# Side-chain replacements in a nanobody against a DUF1488 protein

The target is a DUF1488 domain-containing protein from Hyphomicrobium.

Target sequence: MLRKLLNRPARCKGADDPAQPLLPTTEAAEIDGLAVRWIMTDGKKNIVCWARAAALEKLEANPDLEKASYLEAFQRHRQKFEAAAATIHKRGLLDGNAIVVRKENV

Starting nanobody, numbered sequentially along the chain: QVKLEESGGGLVQAGGSLRLSCAASGSTGIIKWMGWFRQAPGKEREFVADINARRGSTYYADSVKGRFTIYRDNYKNTVYLQMNSLKPEDTAVYYCNASRPSTDDEYWGQGTQVTVSS

All structures and outcomes here are computed predictions, untested in the laboratory.

## Step 1: Arg54Gln/Ser99Tyr

The binder's Arg54, in CDR2, forms a salt bridge with target Asp64, while Ser99, in CDR3, rests against target Leu34. Here's the takeaway for Arg54Gln/Ser99Tyr: predicted binding improves greatly, and the pair enters the baseline, the best design so far.

Gln54 makes no lasting contact, but Tyr99 lies across target Leu34, Arg52 and Ala53 and hydrogen-bonds to the Ala54 backbone. The binder's Lys32 also switches from target Asp64 to Glu57. The ring plausibly fills space that serine leaves open, though this step cannot separate the two replacements.

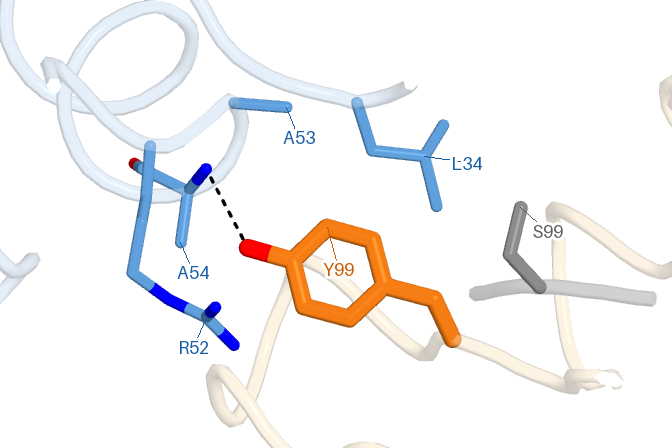
Ser99Tyr beside target Leu34, Arg52, Ala53 and Ala54, with the old side chain gray, the new one orange and the target blue. These views use one predicted model apiece and draw its polar contacts as dashes; the text follows the consensus of the predictions, so the two can differ.

## Step 2: Tyr99Arg/Pro101Lys

In CDR3, Tyr99 covers the patch around target Leu34, and Pro101 leans on target Ala54 and Glu57. The way I see it, Tyr99Arg/Pro101Lys is a large loss for predicted binding, so the baseline stands.

Arg99 still touches Leu34 and pairs with Glu57, but brings positive charge close to target Arg52. Lys101 finds no stable partner. Repulsion and lost packing may both contribute.

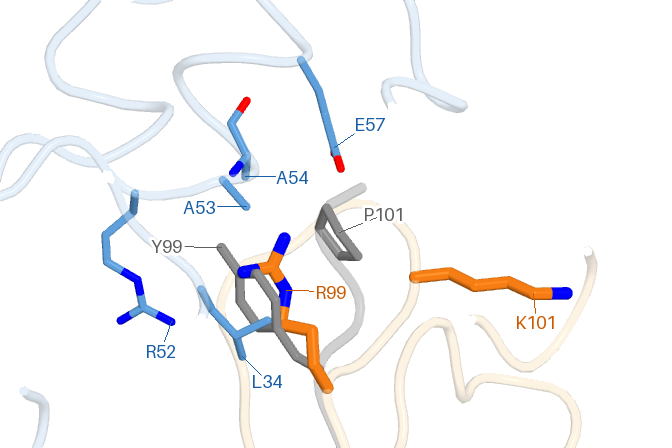
Tyr99Arg/Pro101Lys with target Leu34, Arg52, Ala53, Ala54 and Glu57.

## Step 3: Tyr99Ser/Glu106Asp

Both CDR3 residues meet target Arg52, Tyr99 through packing and Glu106 through a salt bridge. For this binder, Tyr99Ser/Glu106Asp severely hinders predicted binding and is dropped.

No reliable bound arrangement emerges. Shortening both side chains may put Arg52 out of reach, but their separate effects are unknown.

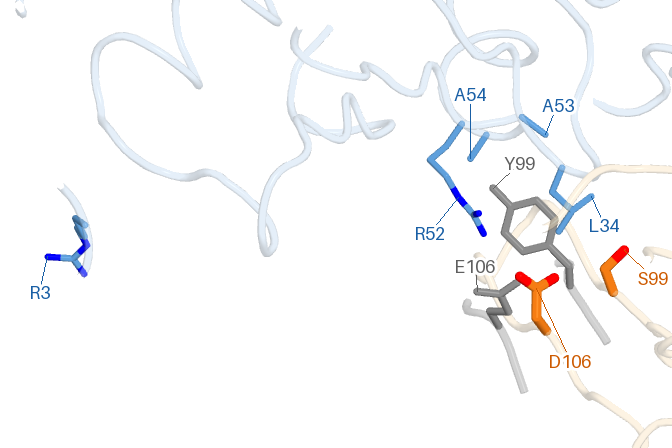
Tyr99Ser/Glu106Asp with target Arg3, Leu34, Arg52, Ala53 and Ala54.

## Step 4: Ser57Ala

Ser57, in CDR2, hydrogen-bonds to target Glu66. The takeaway for Ser57Ala is that predicted binding deteriorates, and serine stays.

Alanine lacks the hydroxyl and only grazes Glu66. In this baseline, the missing hydrogen bond may account for the decline.

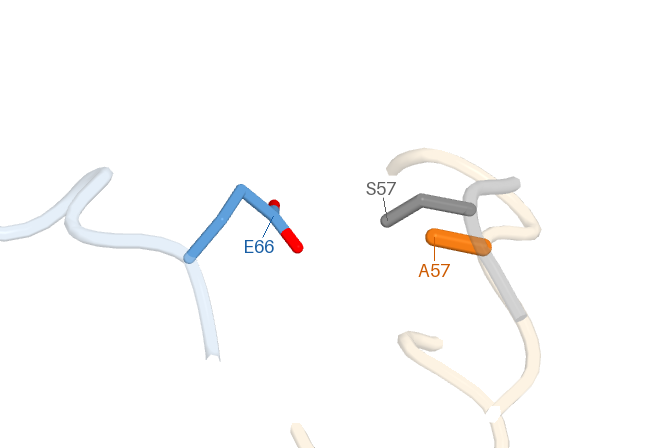
Ser57Ala beside target Glu66.

## Step 5: Asp50Trp/Tyr107Gln

Asp50, in CDR2, forms a salt bridge with target Lys67, whereas Tyr107, in CDR3, has no persistent target contact. As I see it, Asp50Trp/Tyr107Gln is a loss for modelled binding, and neither is kept.

Trp50 reaches target Leu34, while Gln107 stays clear of the target. The Lys67 bridge disappears, as does the one between binder Arg55 and target Glu66. New hydrophobic contact may not repay those charge pairs, although Gln107 could also matter.

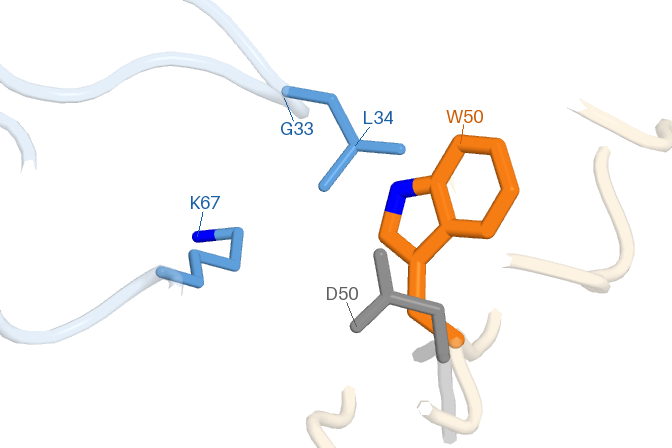
Asp50Trp with target Gly33, Leu34 and Lys67.

## Step 6: Lys32Ser

Lys32, in CDR1, pairs with target Glu57 and hydrogen-bonds to the backbone at target Pro63 and Leu65. For this binder, Lys32Ser sharply hinders predicted binding, so lysine remains.

The nanobody can no longer be placed with confidence. Short, uncharged serine probably cannot stand in for an ammonium group that ties a helix carboxylate to neighboring loop carbonyls.

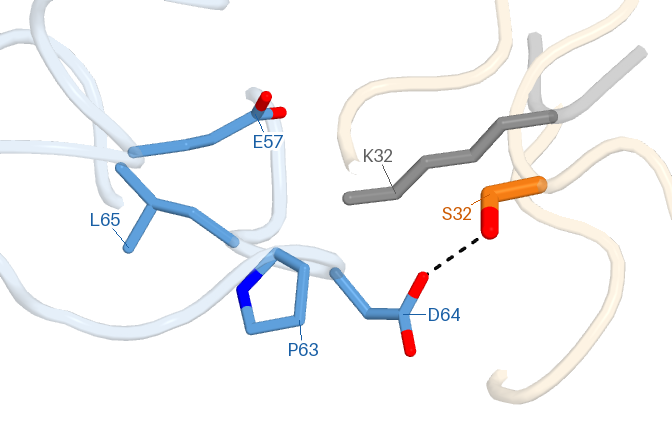
Lys32Ser with target Glu57, Pro63, Asp64 and Leu65.

## Step 7: Tyr59Val/Tyr99Asp

Tyr59, in CDR2, hydrogen-bonds to target Glu66 and lies against Lys67 and Ala68. Tyr99 occupies the patch between target Leu34 and Ala54. Here's the takeaway: predicted binding deteriorates badly, and the baseline keeps both tyrosines.

The binding orientation becomes uncertain. Both replacements remove broad aromatic surfaces, and whatever attraction Asp99 might offer target Arg52 does not appear to compensate.

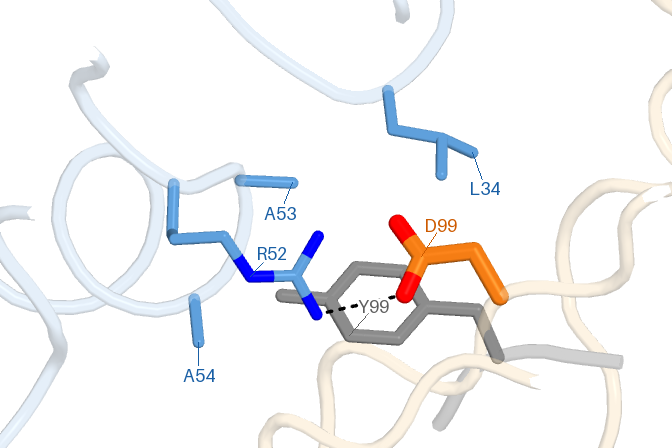
Tyr99Asp with target Leu34, Arg52, Ala53 and Ala54.

## Step 8: Tyr59Glu

Here Tyr59, with its contacts along target Glu66, Lys67 and Ala68, changes alone. The way I see it, Tyr59Glu is a major loss for computed binding, and it is discarded.

No dependable complex is predicted. Glutamate could in principle pair with Lys67, but it lacks the ring and cannot donate a hydrogen bond to Glu66, which it may also repel.

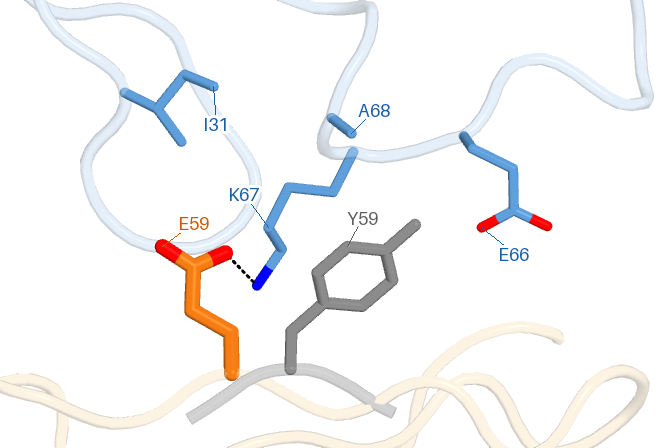
Tyr59Glu with target Ile31, Glu66, Lys67 and Ala68.

## Step 9: Tyr59Arg

The same tyrosine, bonded to target Glu66 and packed against Lys67, now gives way to a positive charge. For this binder, Tyr59Arg strongly hinders predicted binding, leaving the baseline unchanged.

Again the placement is unresolved. With both charges faring poorly, the likelier common cause is loss of the ring and its well-positioned hydroxyl.

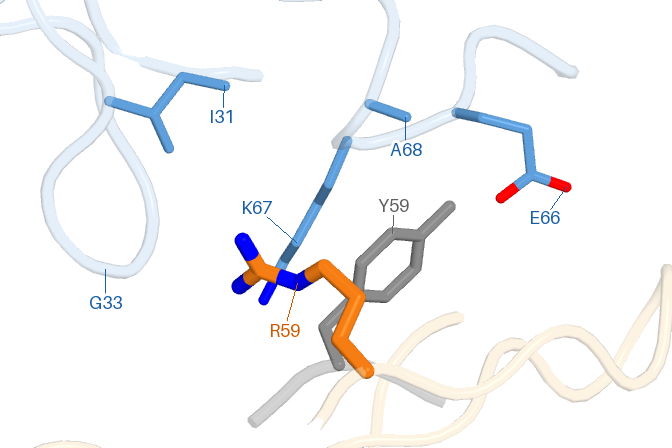
Tyr59Arg with target Ile31, Gly33, Glu66, Lys67 and Ala68.

## Step 10: Asp104Gly

Asp104, in CDR3, forms a salt bridge with target Arg52, touches Ala54 and Lys103, and hydrogen-bonds to the Lys103 backbone. The takeaway for Asp104Gly: predicted binding deteriorates steeply, so aspartate stays.

The model settles on no convincing complex. Glycine removes the carboxylate that complements this basic patch, and it may also loosen the loop.

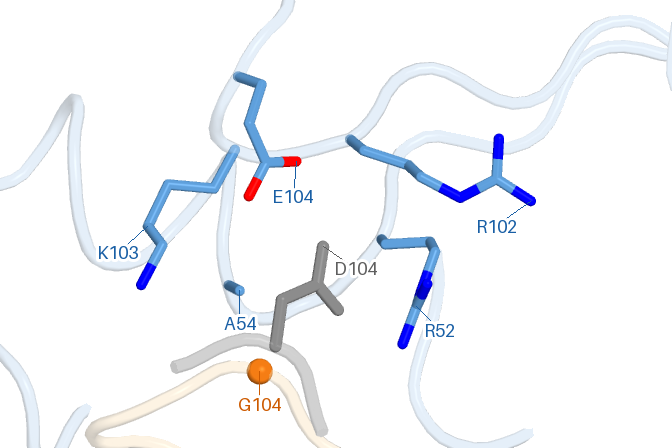
Asp104Gly with target Arg52, Ala54, Arg102, Lys103 and Glu104.

## Step 11: Tyr99Met

Tyr99, which spans target Leu34, Arg52 and Ala53 and bonds to the Ala54 backbone, is now replaced by itself. To my eye, Tyr99Met is a large loss for predicted binding, and it is set aside.

Met99 retains only the Leu34 contact, and binder Lys32 slips from target Glu57 back to Asp64. Hydrophobicity alone seems insufficient: tyrosine's shape and hydroxyl probably help set how the whole nanobody sits.

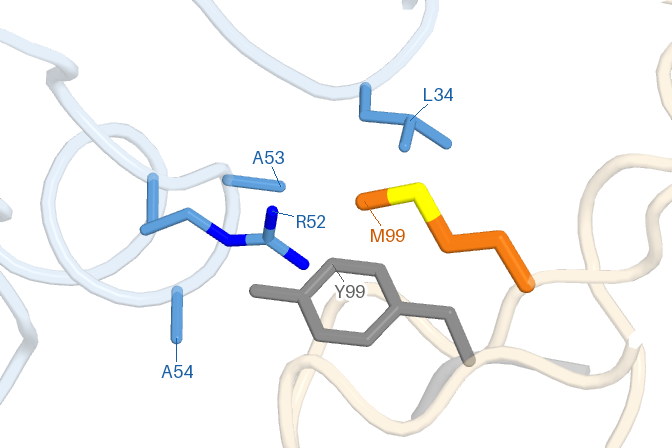
Tyr99Met with target Leu34, Arg52, Ala53 and Ala54.

## Step 12: Asn97Leu

Asn97, at the base of CDR3, only brushes target Leu34. For this binder, Asn97Leu helps predicted binding and joins the baseline.

Leu97 packs against Leu34, plausibly a better match than a polar amide for that hydrocarbon side chain. Other contacts shift too: binder Tyr59 gains target Ile31 but loses its hydrogen bond to Glu66, and binder Trp33 moves from target Leu34 to Glu66.

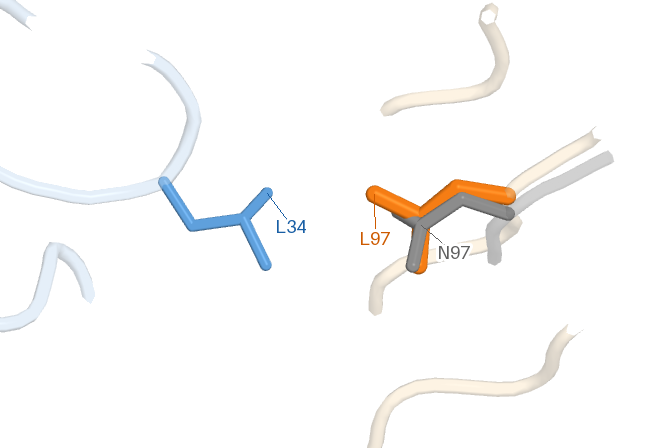
Asn97Leu beside target Leu34.

## Step 13: Arg55Gly/Asp104Thr

Arg55, in CDR2, pairs with target Glu66, while Asp104 pairs with target Arg52 and touches Ala54. Here's the takeaway for Arg55Gly/Asp104Thr: predicted binding deteriorates drastically, and neither is carried forward.

No trustworthy bound structure results. Both replacements remove a charge partner. Step 10 suggests that losing Asp104 could be enough, so the importance of Arg55 remains open.

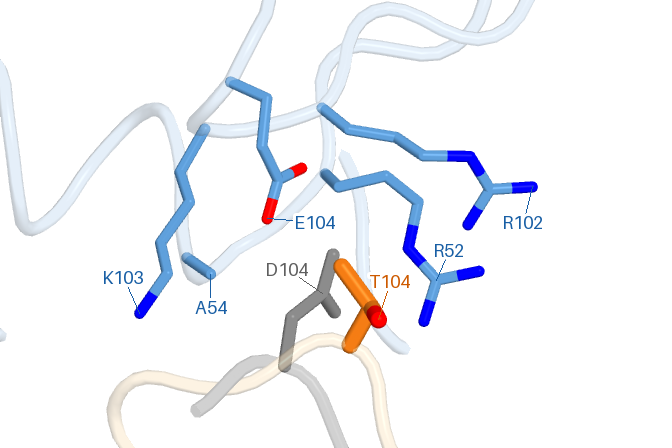
Asp104Thr with target Arg52, Ala54, Arg102, Lys103 and Glu104.

## Step 14: Tyr59Gln

In the current baseline, Tyr59 rests on target Ile31 and Lys67. The way I see it, Tyr59Gln is a heavy loss for predicted binding, and tyrosine is retained.

Gln59 holds on to Lys67 alone. Since a neutral replacement also fares poorly, even where tyrosine has no hydrogen bond to Glu66, the ring's packing looks like the main requirement.

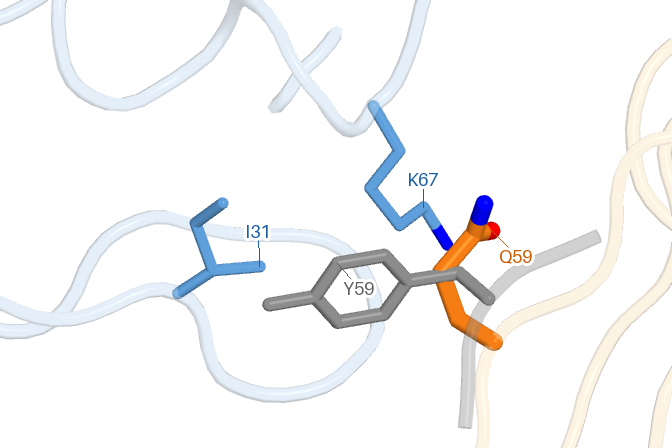
Tyr59Gln with target Ile31 and Lys67.

## Step 15: Ser57Ala

Ser57 still hydrogen-bonds to target Glu66, but the baseline now carries Leu97. For this binder, Ser57Ala helps predicted binding and is adopted.

Ala57 hardly meets Glu66, but Tyr59 regains its hydrogen bond to that residue and packs against it. Trp33 returns to target Leu34, while Leu97 loses its packing there. Tyr59 may be taking over serine's role, although the contacts do not fully explain the reversal from step 4. A replacement's predicted value can depend on the rest of the sequence.

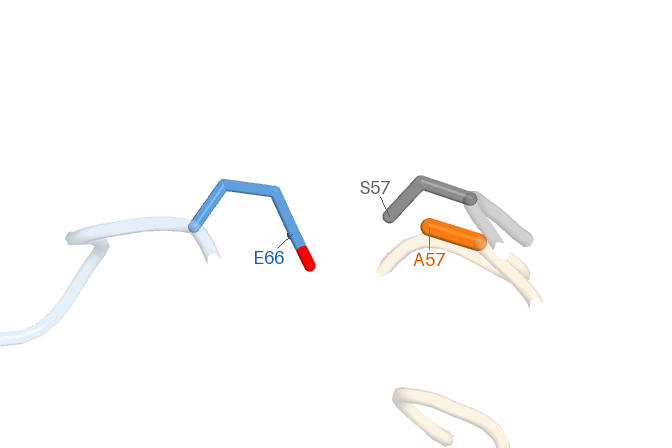
Ser57Ala next to target Glu66.

## Step 16: Glu106Leu

Glu106, in CDR3, forms a salt bridge with target Arg52. The takeaway for Glu106Leu is that predicted binding deteriorates, so glutamate remains.

Leu106 packs against Arg52 but cannot balance its charge, which probably makes it the poorer partner.

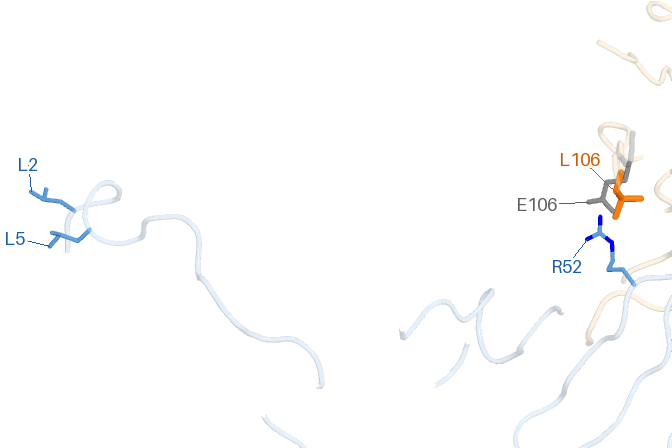
Glu106Leu with target Leu2, Leu5 and Arg52.

## The final design

The best design overall carries Arg54Gln/Ser57Ala/Asn97Leu/Ser99Tyr. It is predicted to bind far better than the starting nanobody, with a confidently modelled interface.

Final sequence: QVKLEESGGGLVQAGGSLRLSCAASGSTGIIKWMGWFRQAPGKEREFVADINAQRGATYYADSVKGRFTIYRDNYKNTVYLQMNSLKPEDTAVYYCLAYRPSTDDEYWGQGTQVTVSS

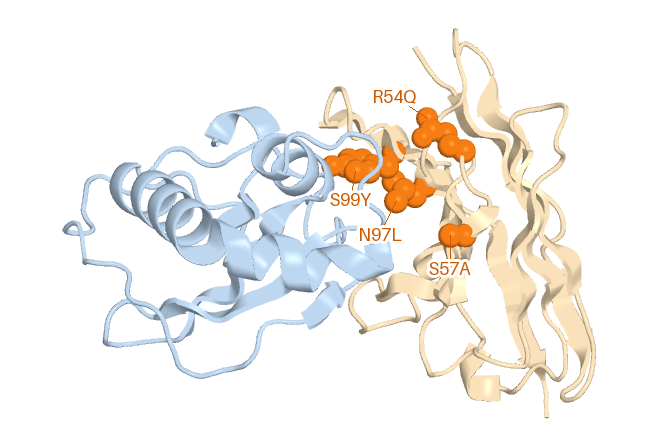
The final complex, with the target pale blue, the binder pale orange and the side chains that differ from the start as orange spheres.

## What this target wants from a binder

The predictions favor tyrosines at binder positions 99 and 59. Tyr99 covers target Leu34 and bonds to the Ala54 backbone, while Tyr59 lies along target Glu66 and Lys67. They also favor complementary charges: Lys32 for target Glu57 and the nearby loop backbone, and Asp104 and Glu106 for target Arg52. Asp50 opposite target Lys67 and Pro101 against target Ala54 and Glu57 look worth keeping, though each was changed only in a pair.

Leucine is preferred to asparagine at binder position 97, even though its packing on target Leu34 does not persist in the final model. Alanine at 57 is favored only with Leu97 present.

The predictions argue against non-aromatic side chains at 59 or 99, against shrinking Lys32, and against giving up salt bridges to target Arg52, even in exchange for hydrophobic contact.